# Shaping a minibinder against an FeS cluster biogenesis protein

The target is a bacterial FeS cluster biogenesis domain-containing protein, possibly just one domain of it. The site considered here consists mostly of strands, with some helix and loop residues.

Target sequence: MITLTDAAATYIRALLTKKGDHAEFRLSLKKTGCSGYSYAPNVIAQLNDNDICVETDKGLKIYLDSRYTDYLKGLVIDYRDENTMGLKQKRLVFINPNEESRCGCGESFNIEK

Starting minibinder, 79 residues: SSRERYEYLEEKIKEMLREFEKISGEAARQVEAFLRYFRETMEKADEDSADFYLDELEDQFRELKKDLLRIVERERLKG

The two are predicted to dock like this:
Amino acid sequence: MITLTDAAATYIRALLTKKGDHAEFRLSLKKTGCSGYSYAPNVIAQLNDNDICVETDKGLKIYLDSRYTDYLKGLVIDYRDENTMGLKQKRLVFINPNEESRCGCGESFNIEK
Amino acid sequence: SSRERYEYLEEKIKEMLREFEKISGEAARQVEAFLRYFRETMEKADEDSADFYLDELEDQFRELKKDLLRIVERERLKG
Repeated sequence: MITLTDAAATYIRALLTKKGDHAEFRLSLKKTGCSGYSYAPNVIAQLNDNDICVETDKGLKIYLDSRYTDYLKGLVIDYRDENTMGLKQKRLVFINPNEESRCGCGESFNIEK
Repeated sequence: SSRERYEYLEEKIKEMLREFEKISGEAARQVEAFLRYFRETMEKADEDSADFYLDELEDQFRELKKDLLRIVERERLKG
């Protein structure tokens, strides 16, 4: 299903607590240019009718954009340092074990849908 | 609104850039790099993700500020 590391689960819980009651974590994809996509996480206060609710192994629910469930299933979500422009910044990292040798931690990837 | 949050945070980053330009050119360059990163991140975000990225950027800015202040303090203590 979707796997959260302890670090990711801790961070997502903190995000939901900060946003208050009824906050839920949603994951979709955003089109980047003509042929690329990147992960689009969000914290929402109102559920979308067509989202797919997935329970994780850490007791958190994650809502997936139904358009992309095939690409999002099996995802591992971590929270760790990444270097960007010479800066170290912590952010959610999305690792798709079904996409061998593609840069899953990069900003964009191709979708064959 | 996310636009008001954007403008507030951008102004805070600019304020820190002006402060560090007076103190350390290296610290100022890192703040300028972060301002560019902030702008690029927000340009790529759609309206639905704006608050998520602003939350991350606020935390990242806070950590950057702490790191740069420690560097500047160490330089002062060495002199």

All structures and outcomes here are computed rather than measured, so real binding may differ. Each variant is built on and compared with the working design, the best so far. At first this is the starting minibinder, which has no reliable modelled placement on the target.

## Binder helices 2 and 3

Problem: Would F52R, in helix 3, likely compromise the binder's hold on the target?

Solution: Yes, the predicted hold weakens, so F52 stays. An aromatic ring gives way to a flexible, charged side chain, but neither design docks reliably, so contacts cannot explain the loss.

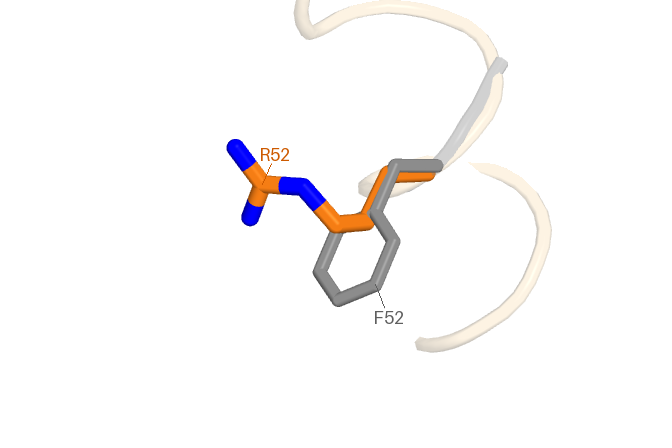
F52R, with the old binder laid onto the new pose, the old side chain gray and the new one orange; target residues, blue in other close-ups, are too distant to draw. In every panel, a dashed line is a polar contact in that particular model; the description keeps to bonds found in a majority of the models.

Problem: Where does the D48E variant, altered in helix 3, land relative to the working design?

Solution: On par in predicted binding, and it is set aside. The side chain lengthens and keeps its charge, while the binder's placement remains uncertain.

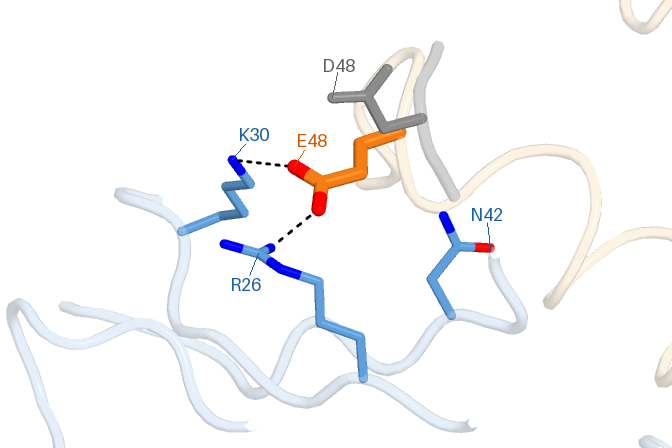
D48E with target residues R26, K30 and N42.

Problem: Would dropping A33S, in helix 2, from the panel mean missing a better binder?

Solution: No, it is expected to bind about the same, and A33 stays. With or without the added hydroxyl, no dependable binding arrangement emerges.

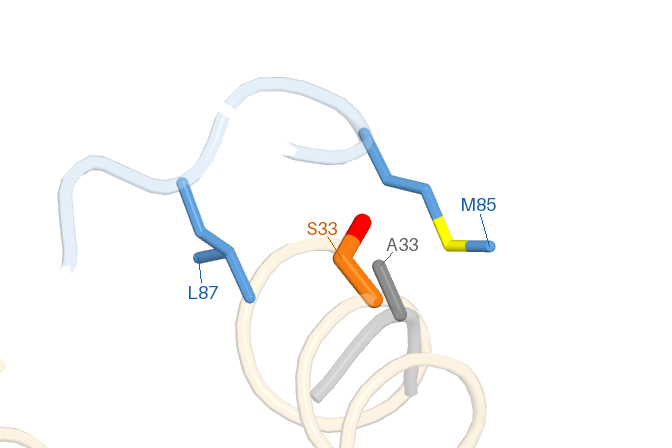
A33S with target residues M85 and L87.

Problem: Is it correct to say that E40R, in helix 2, outperforms the working design?

Solution: Correct; it is predicted to bind better and is carried forward. The binder now takes a defined position, with R40 just grazing target M85. So slight a contact hardly explains the gain, which may come from removing an unfavorable negative charge.

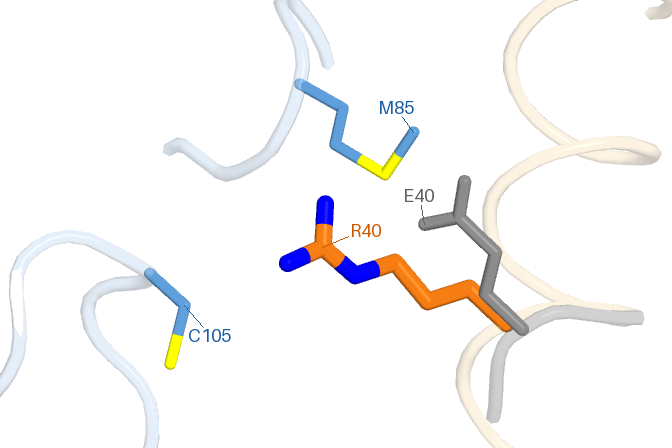
E40R with target residues M85 and C105.

## Helix 3 and the target strands

Problem: What happens to binding when the design containing R40 also carries D48E?

Solution: Predicted binding stays level, and the variant is not adopted. Either binder residue makes a backbone hydrogen bond with target N42. The longer glutamate also reaches target R26, but this new salt bridge brings no clear benefit here.

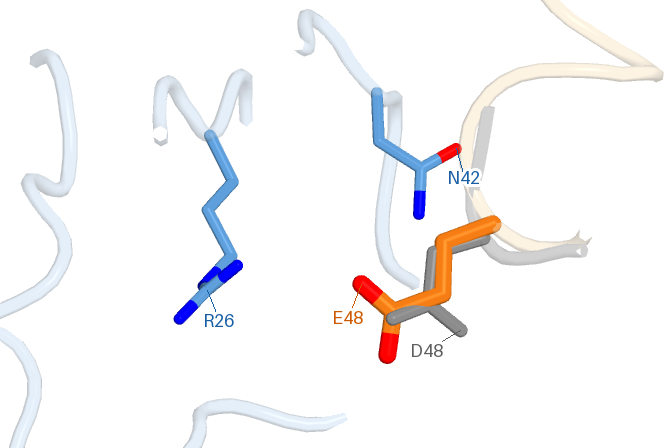
D48E with target residues R26 and N42.

Problem: Does Q60N, in helix 3, make this a better or a worse binder?

Solution: A far better one by prediction, and N60 joins the working design. Both amides rest against target Q89 and hydrogen-bond to the backbone of target K90, so the contacts leave the large gain unexplained. Perhaps the shorter asparagine fits the gap better and gives up less freedom in forming that bond.

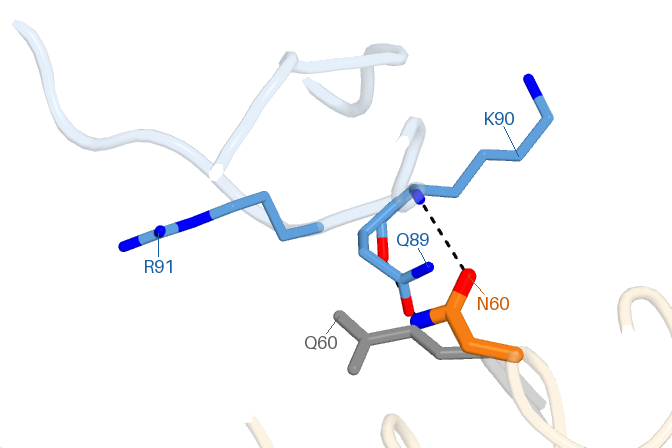
Q60N with target residues Q89, K90 and R91.

Problem: Would N60E likely loosen the binder's grip?

Solution: Yes, predicted binding is far worse, so N60 stays. Asparagine contacts target Q89 and the K90 backbone, whereas the glutamate variant cannot be placed reliably. Glutamate is longer, is charged and lacks the amide's hydrogen-bond donor, any of which could suit this backbone site poorly.

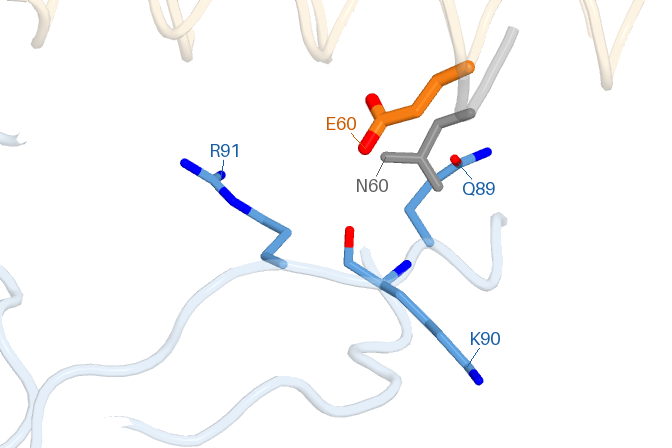
N60E with target residues Q89, K90 and R91.

## Around the loop before helix 3

Problem: Where does a variant combining the loop substitution D46A with D48E land relative to the working design?

Solution: Above it in predicted binding, and both substitutions are kept. Binder position 46 lies against target K30 before and after. E48 retains the backbone hydrogen bond with target N42, adding a salt bridge to R26 and packing against A40.

Neither substitution can take sole credit: D46A is not tested alone, and D48E alone is neutral in earlier designs. Possibly the salt bridge pays off only once the nearby acid is gone.

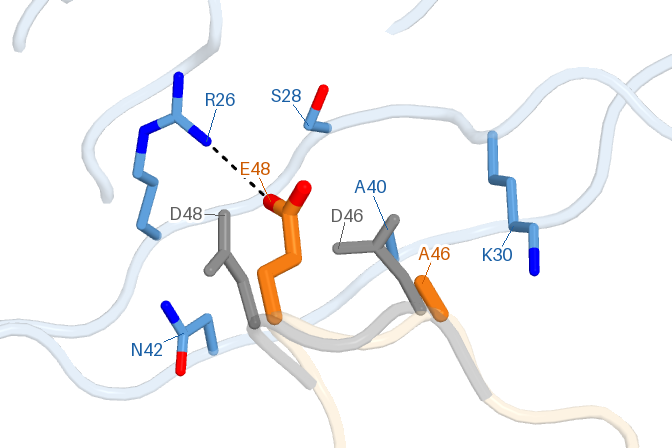
D46A and D48E with target residues R26, S28, K30, A40 and N42.

Problem: Would leaving the pair R40V and A46M off the panel mean missing a better binder?

Solution: No, predicted binding declines, so R40 and A46 remain. Position 40 still meets target M85, and position 46 still meets target K30. However, binder E48 loses its salt bridge to target R26, and binder S49 its packing against target P41. The bulky methionine may shift the start of helix 3, or valine may suit helix 2 poorly; this variant cannot separate the two.

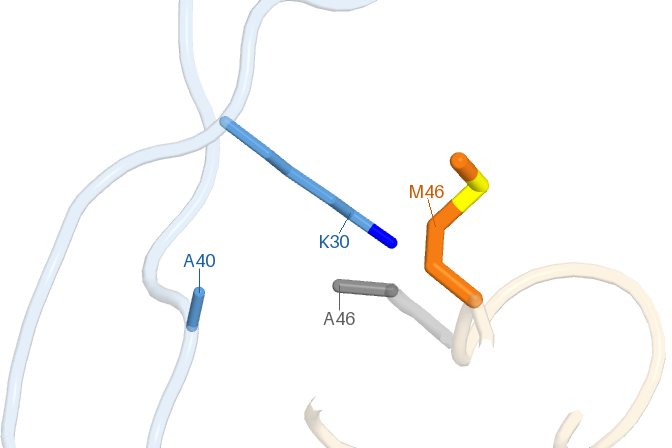
A46M with target residues K30 and A40.

## Charged and peripheral positions

Problem: Is it correct that R5Y in helix 1, together with E56K in helix 3, outperforms the working design?

Solution: Incorrect; it is predicted to underperform by a wide margin and is discarded. Beforehand, binder R5 sits near the like-charged target K19, while binder E56 lies along target R91 and hydrogen-bonds to the L92 backbone. Afterward, the binder has no trustworthy placement. Lysine's side chain cannot accept a hydrogen bond and could repel R91, making E56K a plausible cause, though R5Y may contribute.

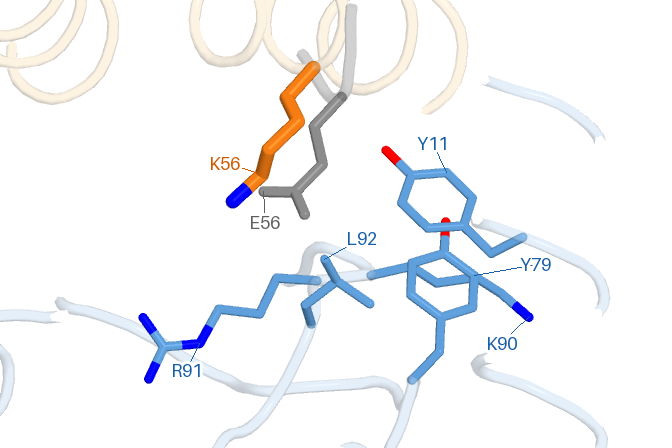
E56K with target residues Y11, Y79, K90, R91 and L92.

Problem: What happens to binding when helix 2 carries K44D?

Solution: It is expected to stay level, so K44 remains. The lysine only brushes target K30 and E107. Aspartate gains a backbone hydrogen bond with K30 but brings its negative charge near E107, and these effects may offset each other or both be small.

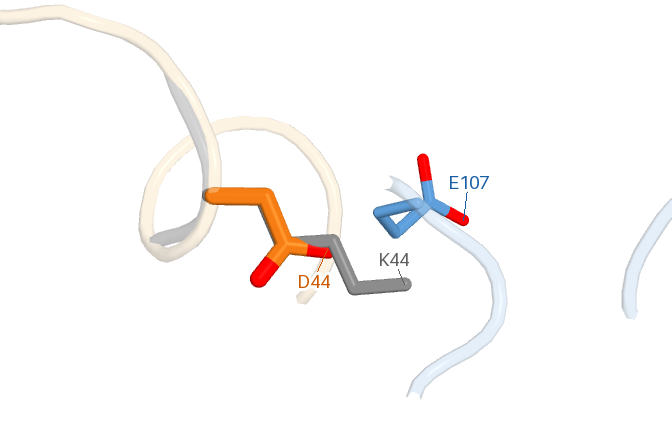
K44D with target residue E107.

Problem: Does L77A, near the end of helix 3, give a better or a worse binder?

Solution: Neither; modelled binding is comparable, and L77 stays. Neither leucine nor alanine keeps a lasting contact with the target, which probably explains why trimming the side chain matters little.

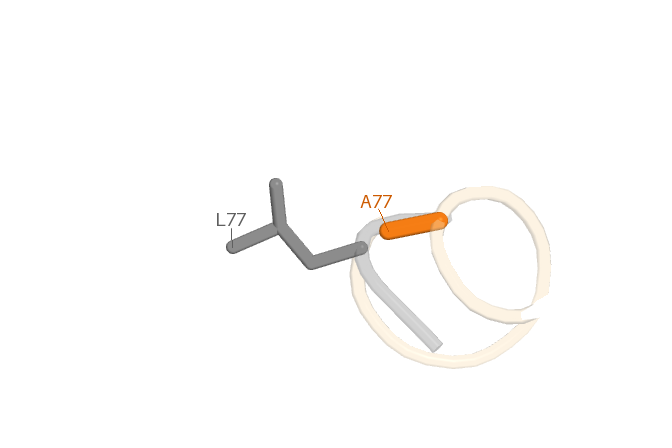
L77A, with no target residue near enough to draw.

Problem: Would K44N likely compromise the hold on the target?

Solution: Unlikely; the predicted hold is about the same, and K44 is retained. Asparagine replaces glancing contacts with target K30 and E107 with a backbone hydrogen bond to K30. Because it avoids aspartate's charge conflict and still brings no gain, that bond seems to be worth little.

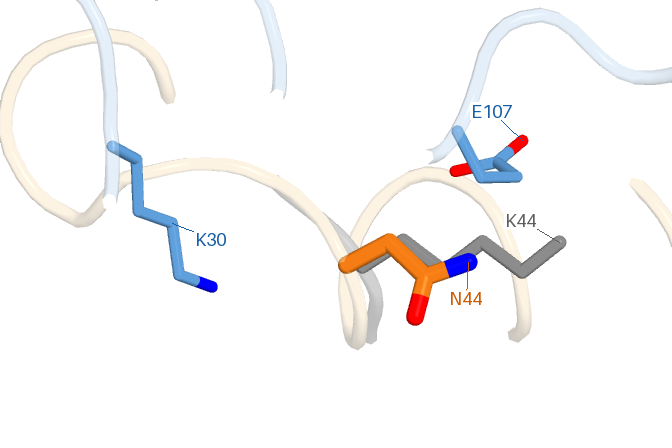
K44N with target residues K30 and E107.

## The face of helix 2 and its neighbors

Problem: Where does the R40M variant land relative to the working design?

Solution: On par by prediction, so R40 stays. Both side chains lean on target M85, and binder Y37 gains a hydrogen bond to target R91 in the variant. A positive charge at position 40 appears unnecessary, as methionine may stand in for arginine's nonpolar stem.

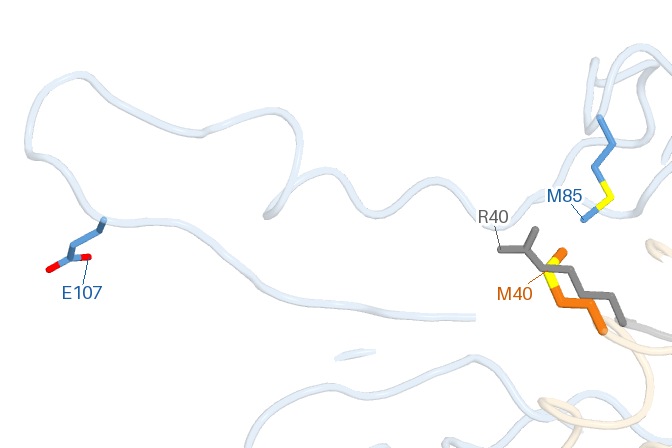
R40M with target residues M85 and E107.

Problem: Would dropping Y37F, in helix 2, mean missing a better binder?

Solution: No, it is predicted to bind about as well, and Y37 remains. Both rings sit against target T84 and Q89. Phenylalanine also touches target R91, which gains a salt bridge with binder E56. The hydroxyl looks dispensable, yet the added contacts give no clear advantage.

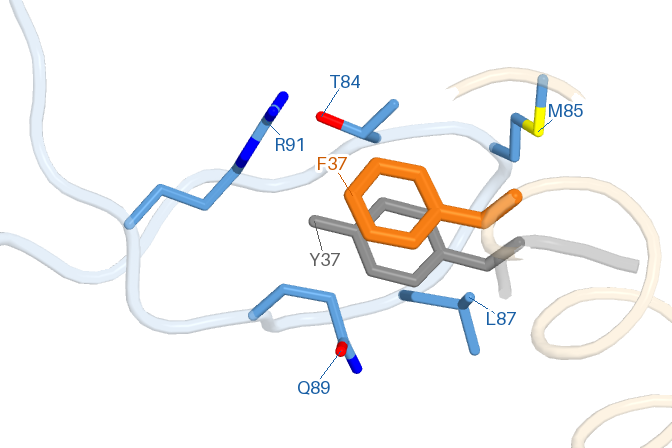
Y37F with target residues T84, M85, L87, Q89 and R91.

Problem: Is it correct that R36H in helix 2, combined with S49A in helix 3, outperforms the working design?

Solution: Incorrect; its computed binding is worse, and neither substitution is kept. Histidine preserves arginine's contact with target M85. Alanine fits against target A40 and P41 but loses serine's hydrogen bond to the P41 backbone, while binder F52 gains contact with target Y11. The lost bond may outweigh the extra packing, although R36H could share the blame.

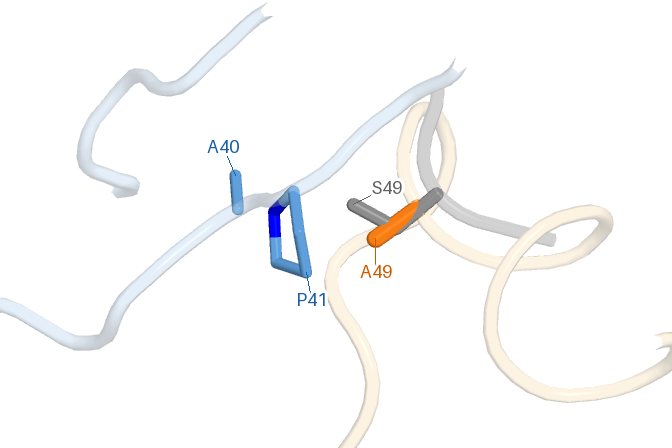
S49A with target residues A40 and P41.

Problem: What happens to binding when the binder carries Y37D?

Solution: Predicted binding stays level, and Y37 is kept. Ring packing against target T84 and Q89 gives way to a hydrogen bond with Q89 and a salt bridge with target R91. Binder T41 also gains a hydrogen bond to R91. These polar contacts plausibly make up for the missing ring.

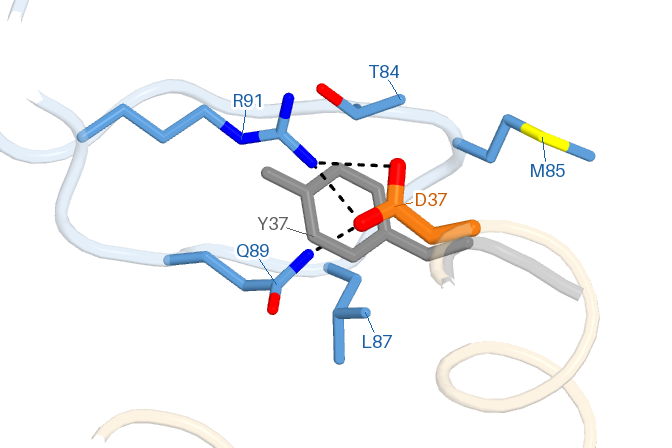
Y37D with target residues T84, M85, L87, Q89 and R91.

## The whole interface

The best design overall carries E40R, D46A, D48E and Q60N. It is predicted to bind far better than the starting design, and its interface is modelled with confidence.

Final sequence: SSRERYEYLEEKIKEMLREFEKISGEAARQVEAFLRYFRRTMEKAAEESADFYLDELEDNFRELKKDLLRIVERERLKG

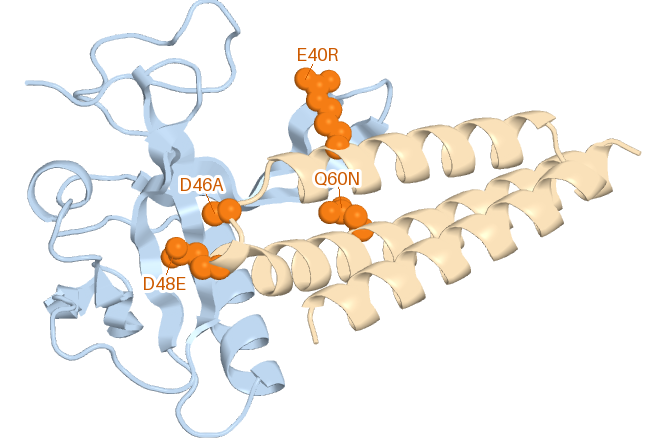
The final complex, with the target pale blue, the binder pale orange and the side chains that differ from the start as orange spheres.

## What this target wants from a binder

The predictions favor a helix 3 that hydrogen-bonds to the target's strand backbone. The clearest preference is at binder position 60, where the short, neutral asparagine beside target Q89 and K90 does far better than glutamine or glutamate. Binder E56 and S49 bond to the backbone of target L92 and P41, respectively. An acid and a small hydroxyl look worth keeping there, though that evidence comes from paired substitutions.

Binder F52 supplies a hydrophobic anchor against target L15, F25, P41 and L92. Nearby, binder Y53 covers target P41, and binder D55 forms a salt bridge with target K19. Around the loop, the predictions favor a small A46 together with an E48 long enough to reach target R26.

Helix 2 appears more tolerant. Its A33 and F34 meet target L87, position 40 accepts arginine or methionine against target M85, and position 37 accepts an aromatic ring or aspartate. The substitutions tried at binder positions 44 and 77 make little difference.

The predictions argue against glutamate at binder positions 40 and 60, arginine at 52, and the pairs R5Y with E56K, R40V with A46M, and R36H with S49A. They favor preserving the backbone hydrogen bonds along helix 3 over simply adding contacts elsewhere.